Binder mutations against a DUF1877 family protein from Zooshikella

Target sequence: MSMNAYFRRMSYGTIHKILSSPEWLPRVIFTECDKTTLDIDKSWHIIHYLLCGSAQTTDELISEVILGGRPISADDLGCGPARYFEPLKVALIADELAPIDAKQLMRHYSVGKFSRAGIYGKCSDAVDDISFISCNFDSLKAFYITAAHNKEGIITVII

Starting binder: GKVKALELLIRLLSEEQKEDKGLKKKYTPARVKMLAYKYLRKKLGVRDIKLIEKIANEQVEAFRKLVKEKLGKNPDNIEVEFPPIFQ

Predicted structure:
């Protein structure tokens, strides 16, 4: 059990309730509707690096896709707190993601660069490993676009 | 009971360290609860929400007791850095 990135889309009214009662977070992420939750496994740090060229957050909106958002509470869950985006911010991020093609993004896939940058997660040049990253990016992009269409917010957590 | 919750906590922490061997891990009650839900739901496939909550709360309490009794620390006020506990 290593660190996966989980995303949950929901109305801002429901997120607001969670902000008032963060103890609900484990239930919200792990025991509620699978259709509104996305698990991109250990691909999150590689995808972050491919999107923005850094292991850390930058001042670019695209660097917020995985590592951004406002903290839900002060609790460090292993890779910082759980975070959230309001629906307007989700829409802005979805607009930033929409033109990004997975094939073009994956042209920057480089095990050597990931290793030098200290990227979390196991990777190789195997077709299955590359395809895993590409498929998770497509899922993440679709997830943000769906949330934006529904005028939903997103909760993110790496745990 | 309490023995089962401690056994599950030890198993949870052991699985964590197996995948990230050599990394120091900070644990808090909040993180232990999240890990307990993740383990029960994702690894063990438990679907009964009330059962998950009961076991996870018992594991958190086992963690609090371990930190207080074995490390002499207040688990609510500080993060606990756990080295590997199975060697």
């Amino acid at each position: 059990m290593s660190m996966n990135a989980y995303f949950r889309r929901m109305s801002y009214g429901t997120i607001h309730k969670i902000l008032s009662s963060p103890e609900w977070l484990p239930r919200v992420i792990f025991t509620e509707c699978d259709k509104t939750t996305l698990d991109i496994d250990k691909s999150w740090h590689i995808i972050h690096y491919l999107l923005c060229g850094s292991a850390q957050t930058t001042d670019e909106l695209i660097s917020e896709v995985i590592l951004g958002g406002r903290p839900i509470s002060a609790d460090d869950l292993g890779c910082g707190p759980a975070r959230y985006f309001e629906p307007l911010k989700v829409a802005l991020i979805a607009d930033e993601l929409a033109p990004i093609d997975a094939k073009q993004l994956m042209r920057h896939y480089s095990v050597g660069k990931f290793s030098r940058a200290g990227i979390y997660g196991k990777c190789s040049d195997a077709v299955d490993d590359i395809s895993f990253i590409s498929c998770n990016f497509d899922s993440l992009k679709a997830f943000y676009i769906t949330a934006a269409h529904n005028k939903e917010g997103i909760i993110t957590v790496i745990i | 009971g309490k023995v089962k919750a401690l056994e599950l906590l030890i198993r949870l922490l052991s699985e964590e360290q197996k995948e990230d061997k050599g990394l120091k891990k900070k644990y808090t009650p909040a993180r232990v609860k999240m890990l307990a839900y993740k383990y029960l739901r994702k690894k063990l496939g438990v679907r009964d929400i009330k059962l998950i909550e009961k076991i996870a709360n018992e594991q958190v309490e086992a963690f609090r007791k371990l930190v207080k009794e074995k490390l002499g620390k207040n688990p609510d006020n500080i993060e606990v850095e756990f080295p590997p506990i199975f060697q």

All structures and changes in binding here are predictions, not measurements.

Problem 1. Each round mutates the best binder so far, called the reference, initially the starting binder. Loop residue T28 grazes target D76. K38, in helix 2, lies against target M1, F30 and I159 and hydrogen-bonds to the S2 and I159 backbones. Does the T28F, K38Y variant outperform the reference?

Solution. No, it is predicted to underperform badly and is dropped. F28 rests on target D76, while Y38 bonds to N4 and touches Y6, F30 and I159. Losing the lysine's backbone bonds may matter, though neither mutation is tested alone.

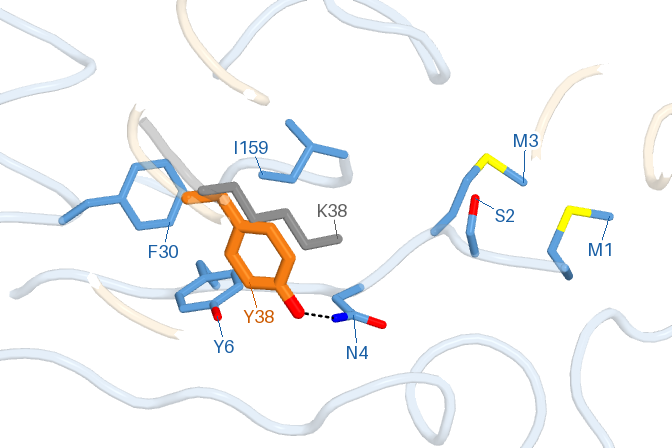
K38Y, with the old side chain gray, the new one orange, and target residues including N4, F30 and I159 blue. Here and below, any dashes link polar atoms that lie close in one sampled model; a bond that most other predictions lack is treated as absent in the text.

Problem 2. E19, in helix 1, bonds to target M1 and S2, and R41, in helix 2, to target F30 and D34. Loop residue D20 and helix 3's I52 hardly reach the target. Do E19L, D20N, R41H and I52F bring about stronger binding?

Solution. No, predicted binding weakens sharply, and the reference stands. F52 meets target T31, but L19 loses the hydrogen bonds and H41 the salt bridge to target D34. These polar losses may outweigh the added packing.

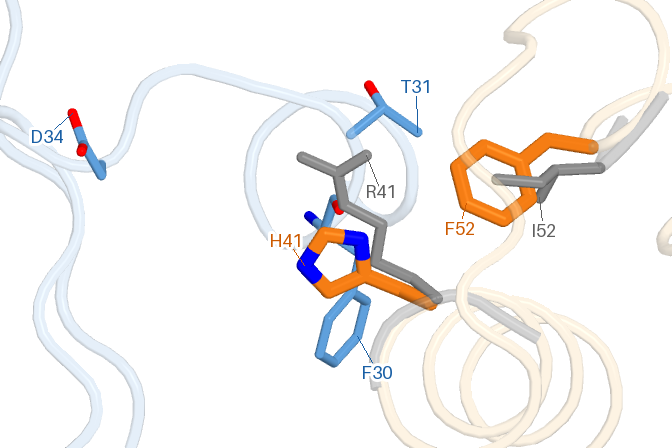
R41H and I52F with target F30, T31 and D34.

Problem 3. E16, in helix 1, only brushes target M1. Estimate whether E16K improves, impairs or maintains binding.

Solution. It likely maintains binding and is not kept. K16 merely skims target S2 and M3, so its charge probably matters little.

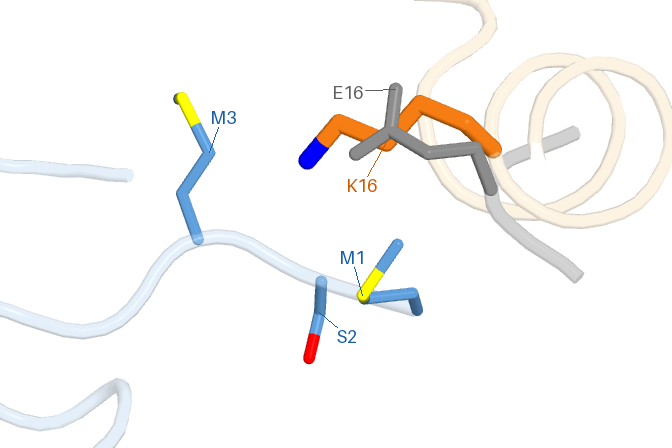
E16K with target M1, S2 and M3.

Problem 4. A30, in helix 2, touches target D75. Is the interaction likely to be reinforced by A30L?

Solution. Yes, it is predicted to be reinforced, and A30L is kept. Leucine also reaches target P22, P26 and L77, and burying these nonpolar side chains plausibly explains the gain. Nearby, binder T28 gains a hydrogen bond to target D75, while binder R31 loses one to target L77.

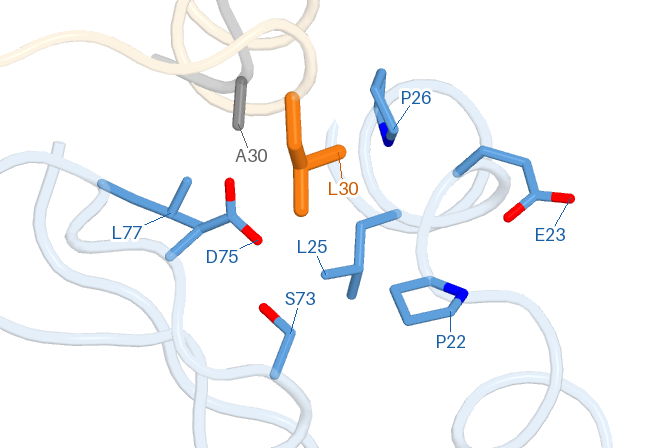
A30L with target P22, P26, D75 and L77.

Problem 5. Binder loop residues D20, L23, K24 and F82 make no lasting target contact. Choose one label for D20N, L23F, K24S and F82L together: beneficial, detrimental or neutral.

Solution. Beneficial, by prediction, and all four are kept. F23 nestles among target M3, W44, G78, C79 and Y120, surroundings suited to an aromatic ring. N20 bonds to target M1's backbone, S24 pairs backbone to backbone with target G78, and L82 stays out of contact. The ring may contribute, but the credit belongs to the set.

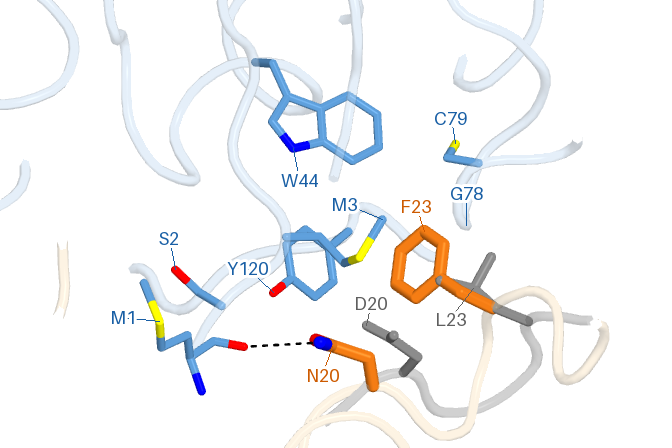
L23F and D20N with target M1, M3, W44 and Y120.

Problem 6. I49, in helix 3, rests on target T31. Does the I49V variant outperform the reference?

Solution. No, they are predicted to perform alike, so I49 stays. Valine still reaches target T31, suggesting that the extra carbon is dispensable.

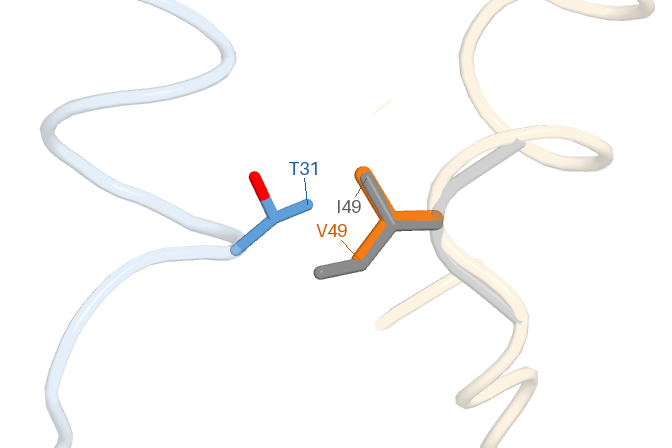
I49V with target T31.

Problem 7. R31, in helix 2, lies along target L77 and bonds to its backbone. Does R31E bring about stronger binding?

Solution. No, computed binding weakens greatly, and R31 stays. Glutamate still touches target L77 but loses the bond, and binder F23 loses target M3 and W44. A carboxylate cannot donate a hydrogen bond and may be repelled by target D75 and D76.

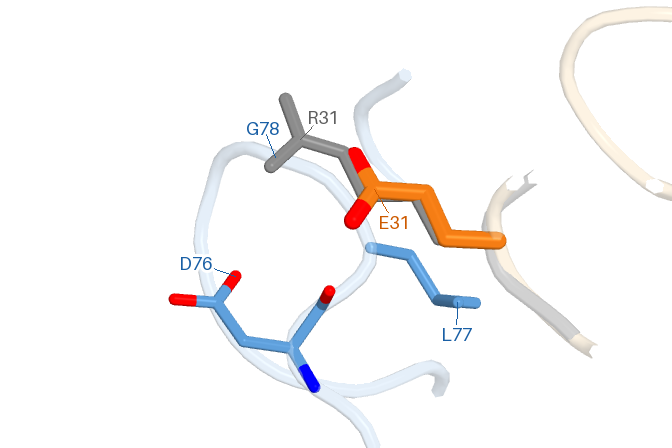
R31E with target D76, L77 and G78.

Problem 8. I49 touches target T31, while binder loop residue V80 has no regular partner. Estimate whether I49V with V80I improves, impairs or maintains binding.

Solution. The pair likely maintains binding and is set aside. V49 keeps the contact and I80 adds none, consistent with conservative swaps.

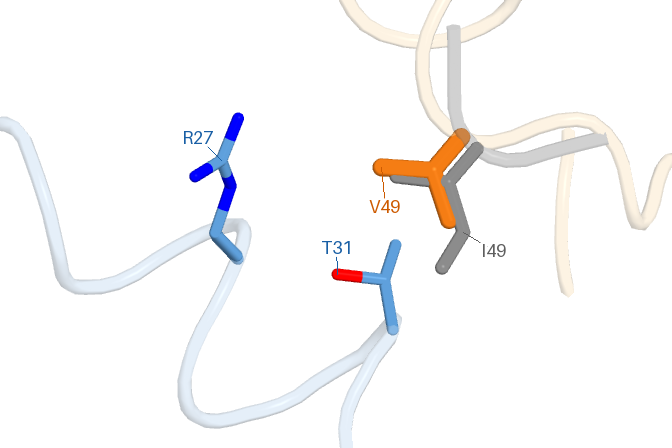
I49V with target R27 and T31.

Problem 9. T28 touches and bonds to target D75. R41 lies against target F30, bonds to its backbone and forms a salt bridge with D34. Are T28S and R41I likely to reinforce the interaction?

Solution. Yes, reinforcement is predicted, and both join the reference. S28 keeps its hydrogen bond, I41 sits against target F30 and T31, and binder E79 gains contacts with target D75 and D76. Compact nonpolar packing may repay arginine's lost bonds, though the two mutations are not separated.

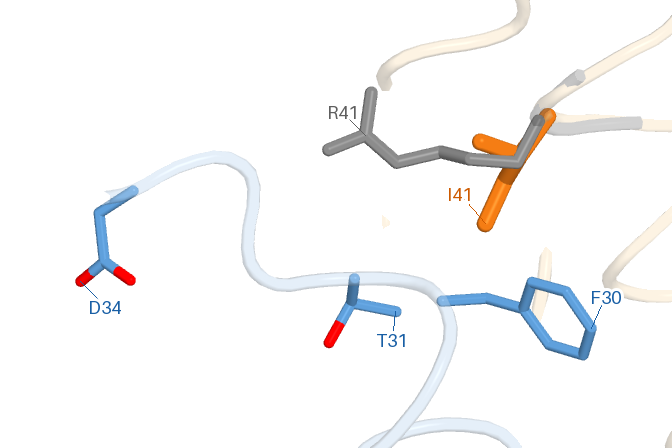
R41I with target F30, T31 and D34.

Problem 10. L30 covers target P22, P26, D75 and L77, and binder I49 meets target T31. Choose one label for L30P with I49V: beneficial, detrimental or neutral.

Solution. Detrimental in the model, so neither is kept. V49 holds its contact, but P30 touches only target D75. Since I49V was neutral earlier, proline is the likelier cause, covering less surface and possibly disturbing the helix.

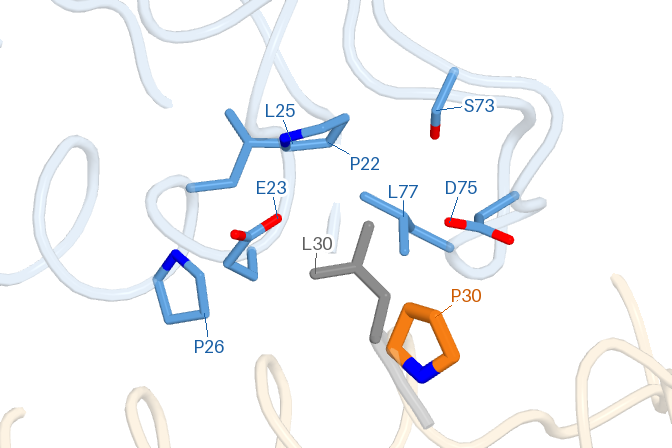
L30P with target P22, P26, D75 and L77.

Problem 11. R31 bonds to target L77's backbone, and Y39, also in helix 2, grazes target M1. Does the R31Y, Y39M variant outperform the reference?

Solution. No, it is expected to underperform and is discarded. Y31 touches target L77, G78 and I159 without the hydrogen bond, and M39 finds no stable partner. As with R31E, the missing bond or positive charge may be responsible, though Y39M could contribute.

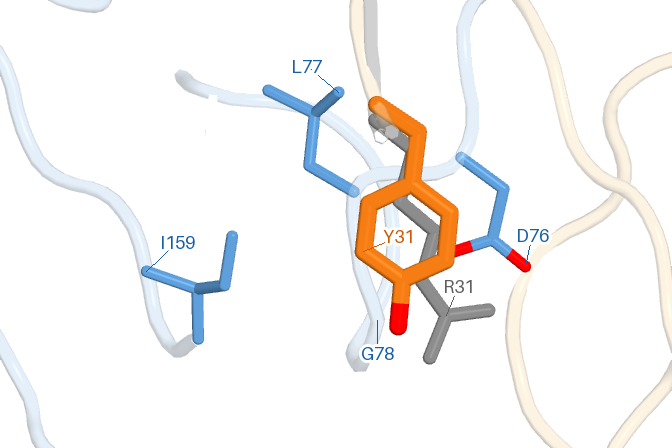
R31Y with target L77, G78 and I159.

Problem 12. E53, in helix 3, forms a salt bridge with target R27. Does E53Q bring about stronger binding?

Solution. No, modelled binding weakens, and E53 stays. Glutamine scarcely touches target R27. Because it is similar in size but uncharged, the lost attraction is the probable reason.

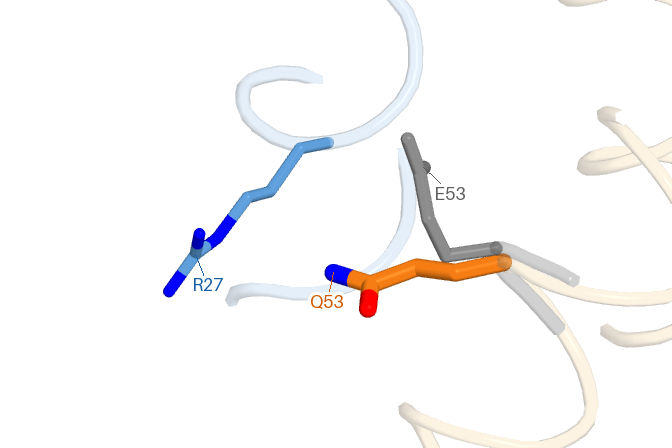
E53Q with target R27.

Problem 13. N20 bonds to target M1, and binder F23 fills the site around target W44. Binder L30 covers target P22, P26, D75 and L77, and binder I41 meets target F30 and T31. Estimate whether N20D, F23I, L30A and I41Y together improve, impair or maintain binding.

Solution. They likely impair it severely, and none is kept. D20 disengages, I23 misses target W44 and C79, and A30 retains only target D75. Y41 preserves isoleucine's contacts, so the other three look more suspect, although none is isolated.

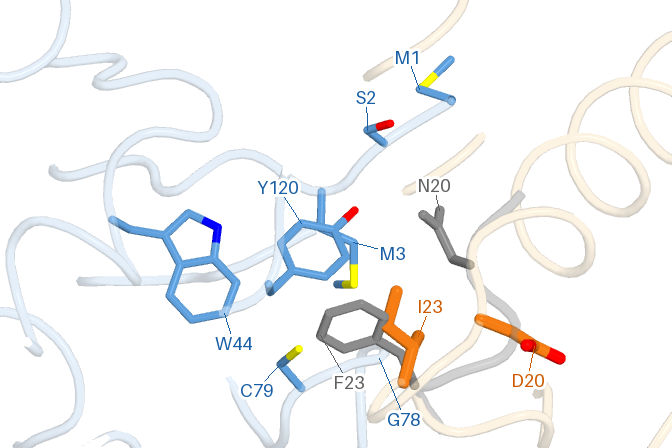
F23I and N20D with target M1, W44, C79 and Y120.

Problem 14. In helix 2, L30 spans target P22, P26, D75 and L77, while K43 touches target M1. Are L30V and K43V likely to reinforce the interaction?

Solution. No, they are predicted to undermine it, and the reference stands. V43 still meets target M1, but V30 reaches only target D75. Valine is probably too short for this nonpolar patch.

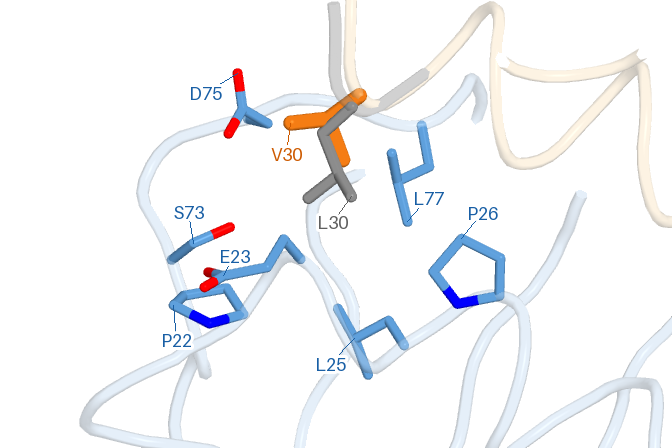
L30V with target P22, P26, D75 and L77.

Problem 15. Binder F23 and L30 occupy the patches around target W44 and P26. K38 bonds to the target's S2 and I159 backbones, and loop residue E79 to that of target D76. Choose one label for F23K, L30I, K38R and E79Q together: beneficial, detrimental or neutral.

Solution. Detrimental, as computed, and all are dropped. K23 bonds to target S2 but leaves W44, C79 and Y120. I30 loses target P26, and R38 loses target M1 and S2. Q79 adds a bond to target A74's backbone, apparently too little to compensate.

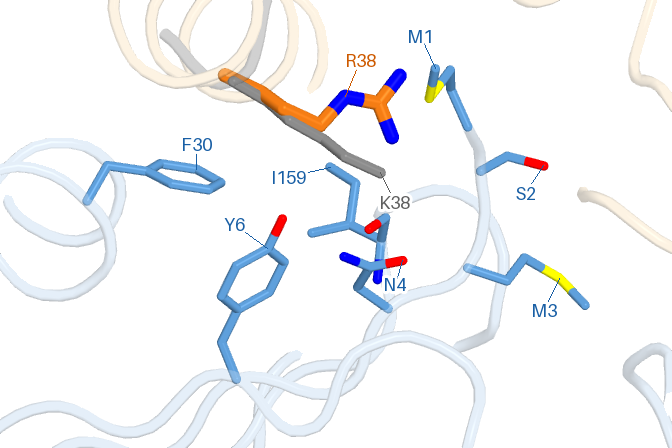
K38R with target M1, S2, F30 and I159.

Problem 16. Binder N20, F23 and L30 engage the target around M1, W44 and P26 respectively, while N57, in helix 3, has no lasting contact. Does the N20D, F23I, L30A, N57K variant outperform the reference?

Solution. No, it is predicted to underperform by a wide margin and is dropped. D20 loses its bond to target M1, I23 keeps only target M3 and G78, A30 keeps only target D75, and K57 stays unengaged. Round 13 shares the first three mutations, which strengthens the case against that trio.

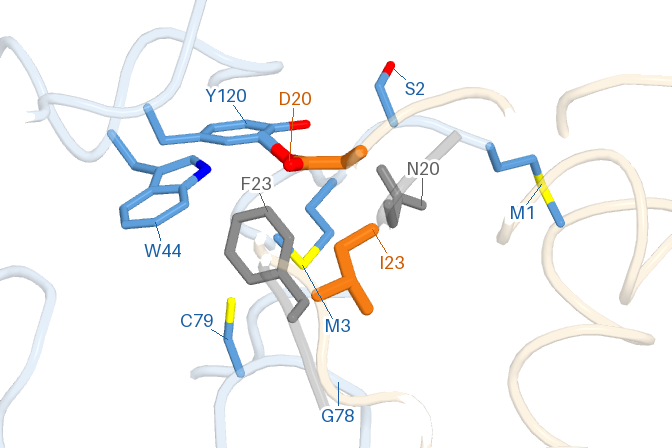
F23I and N20D with target M1, M3, W44 and G78.

Problem 17. N20 bonds to target M1's backbone, and K38 to those of target S2 and I159. Do N20L and K38V bring about stronger binding?

Solution. No, predicted binding weakens, and neither is kept. L20 touches target M3, and V38 touches target M1 and F30. Neither side chain can form hydrogen bonds, which probably explains the decline.

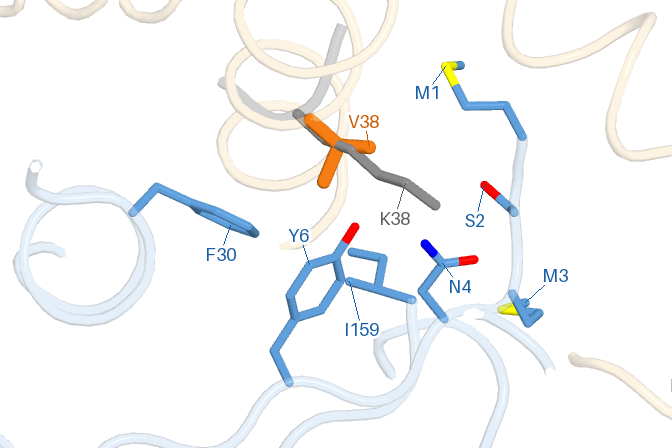
K38V with target M1, S2, F30 and I159.

The best design is the reference from round 9, carrying D20N, L23F, K24S, T28S, A30L, R41I and F82L. It is predicted to bind far better than the starting binder, and its interface is modelled with confidence.

Final binder: GKVKALELLIRLLSEEQKENKGFSKKYSPLRVKMLAYKYLIKKLGVRDIKLIEKIANEQVEAFRKLVKEKLGKNPDNIEVELPPIFQ

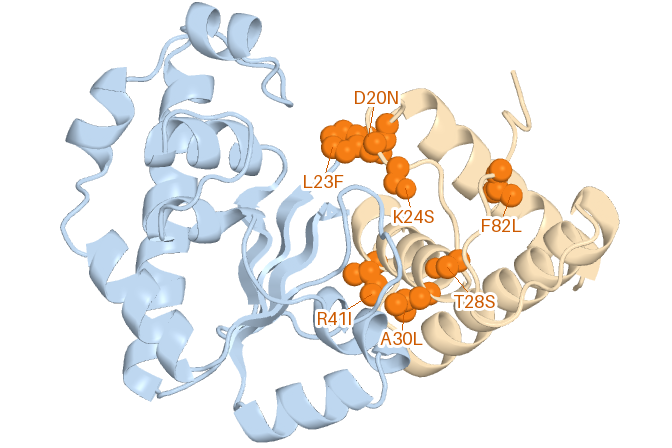
The final complex, with the target pale blue, the binder pale orange and the mutated side chains as orange spheres.

The predictions favor a binder whose helix 2 covers the target's nonpolar surface. Leucine at 30 has the clearest support, reaching target P22, P26 and L77. Binder M34 and Y37, never mutated, lie across target P26 and F30. Phenylalanine at 23, asparagine at 20, serines at 24 and 28, and isoleucine at 41 are favored as parts of combined mutations.

Around this packing, the predictions favor arginine at 31 for target L77's backbone, glutamate at 53 for target R27 and, less certainly, lysine at 38 for the backbones of target S2 and I159. Binder positions 16, 49 and 80 tolerate the swaps tried. The changes to avoid are an acid at 31, loss of the charge at 53 and, judging from combined mutations, shorter side chains at 30 or removal of the ring at 23.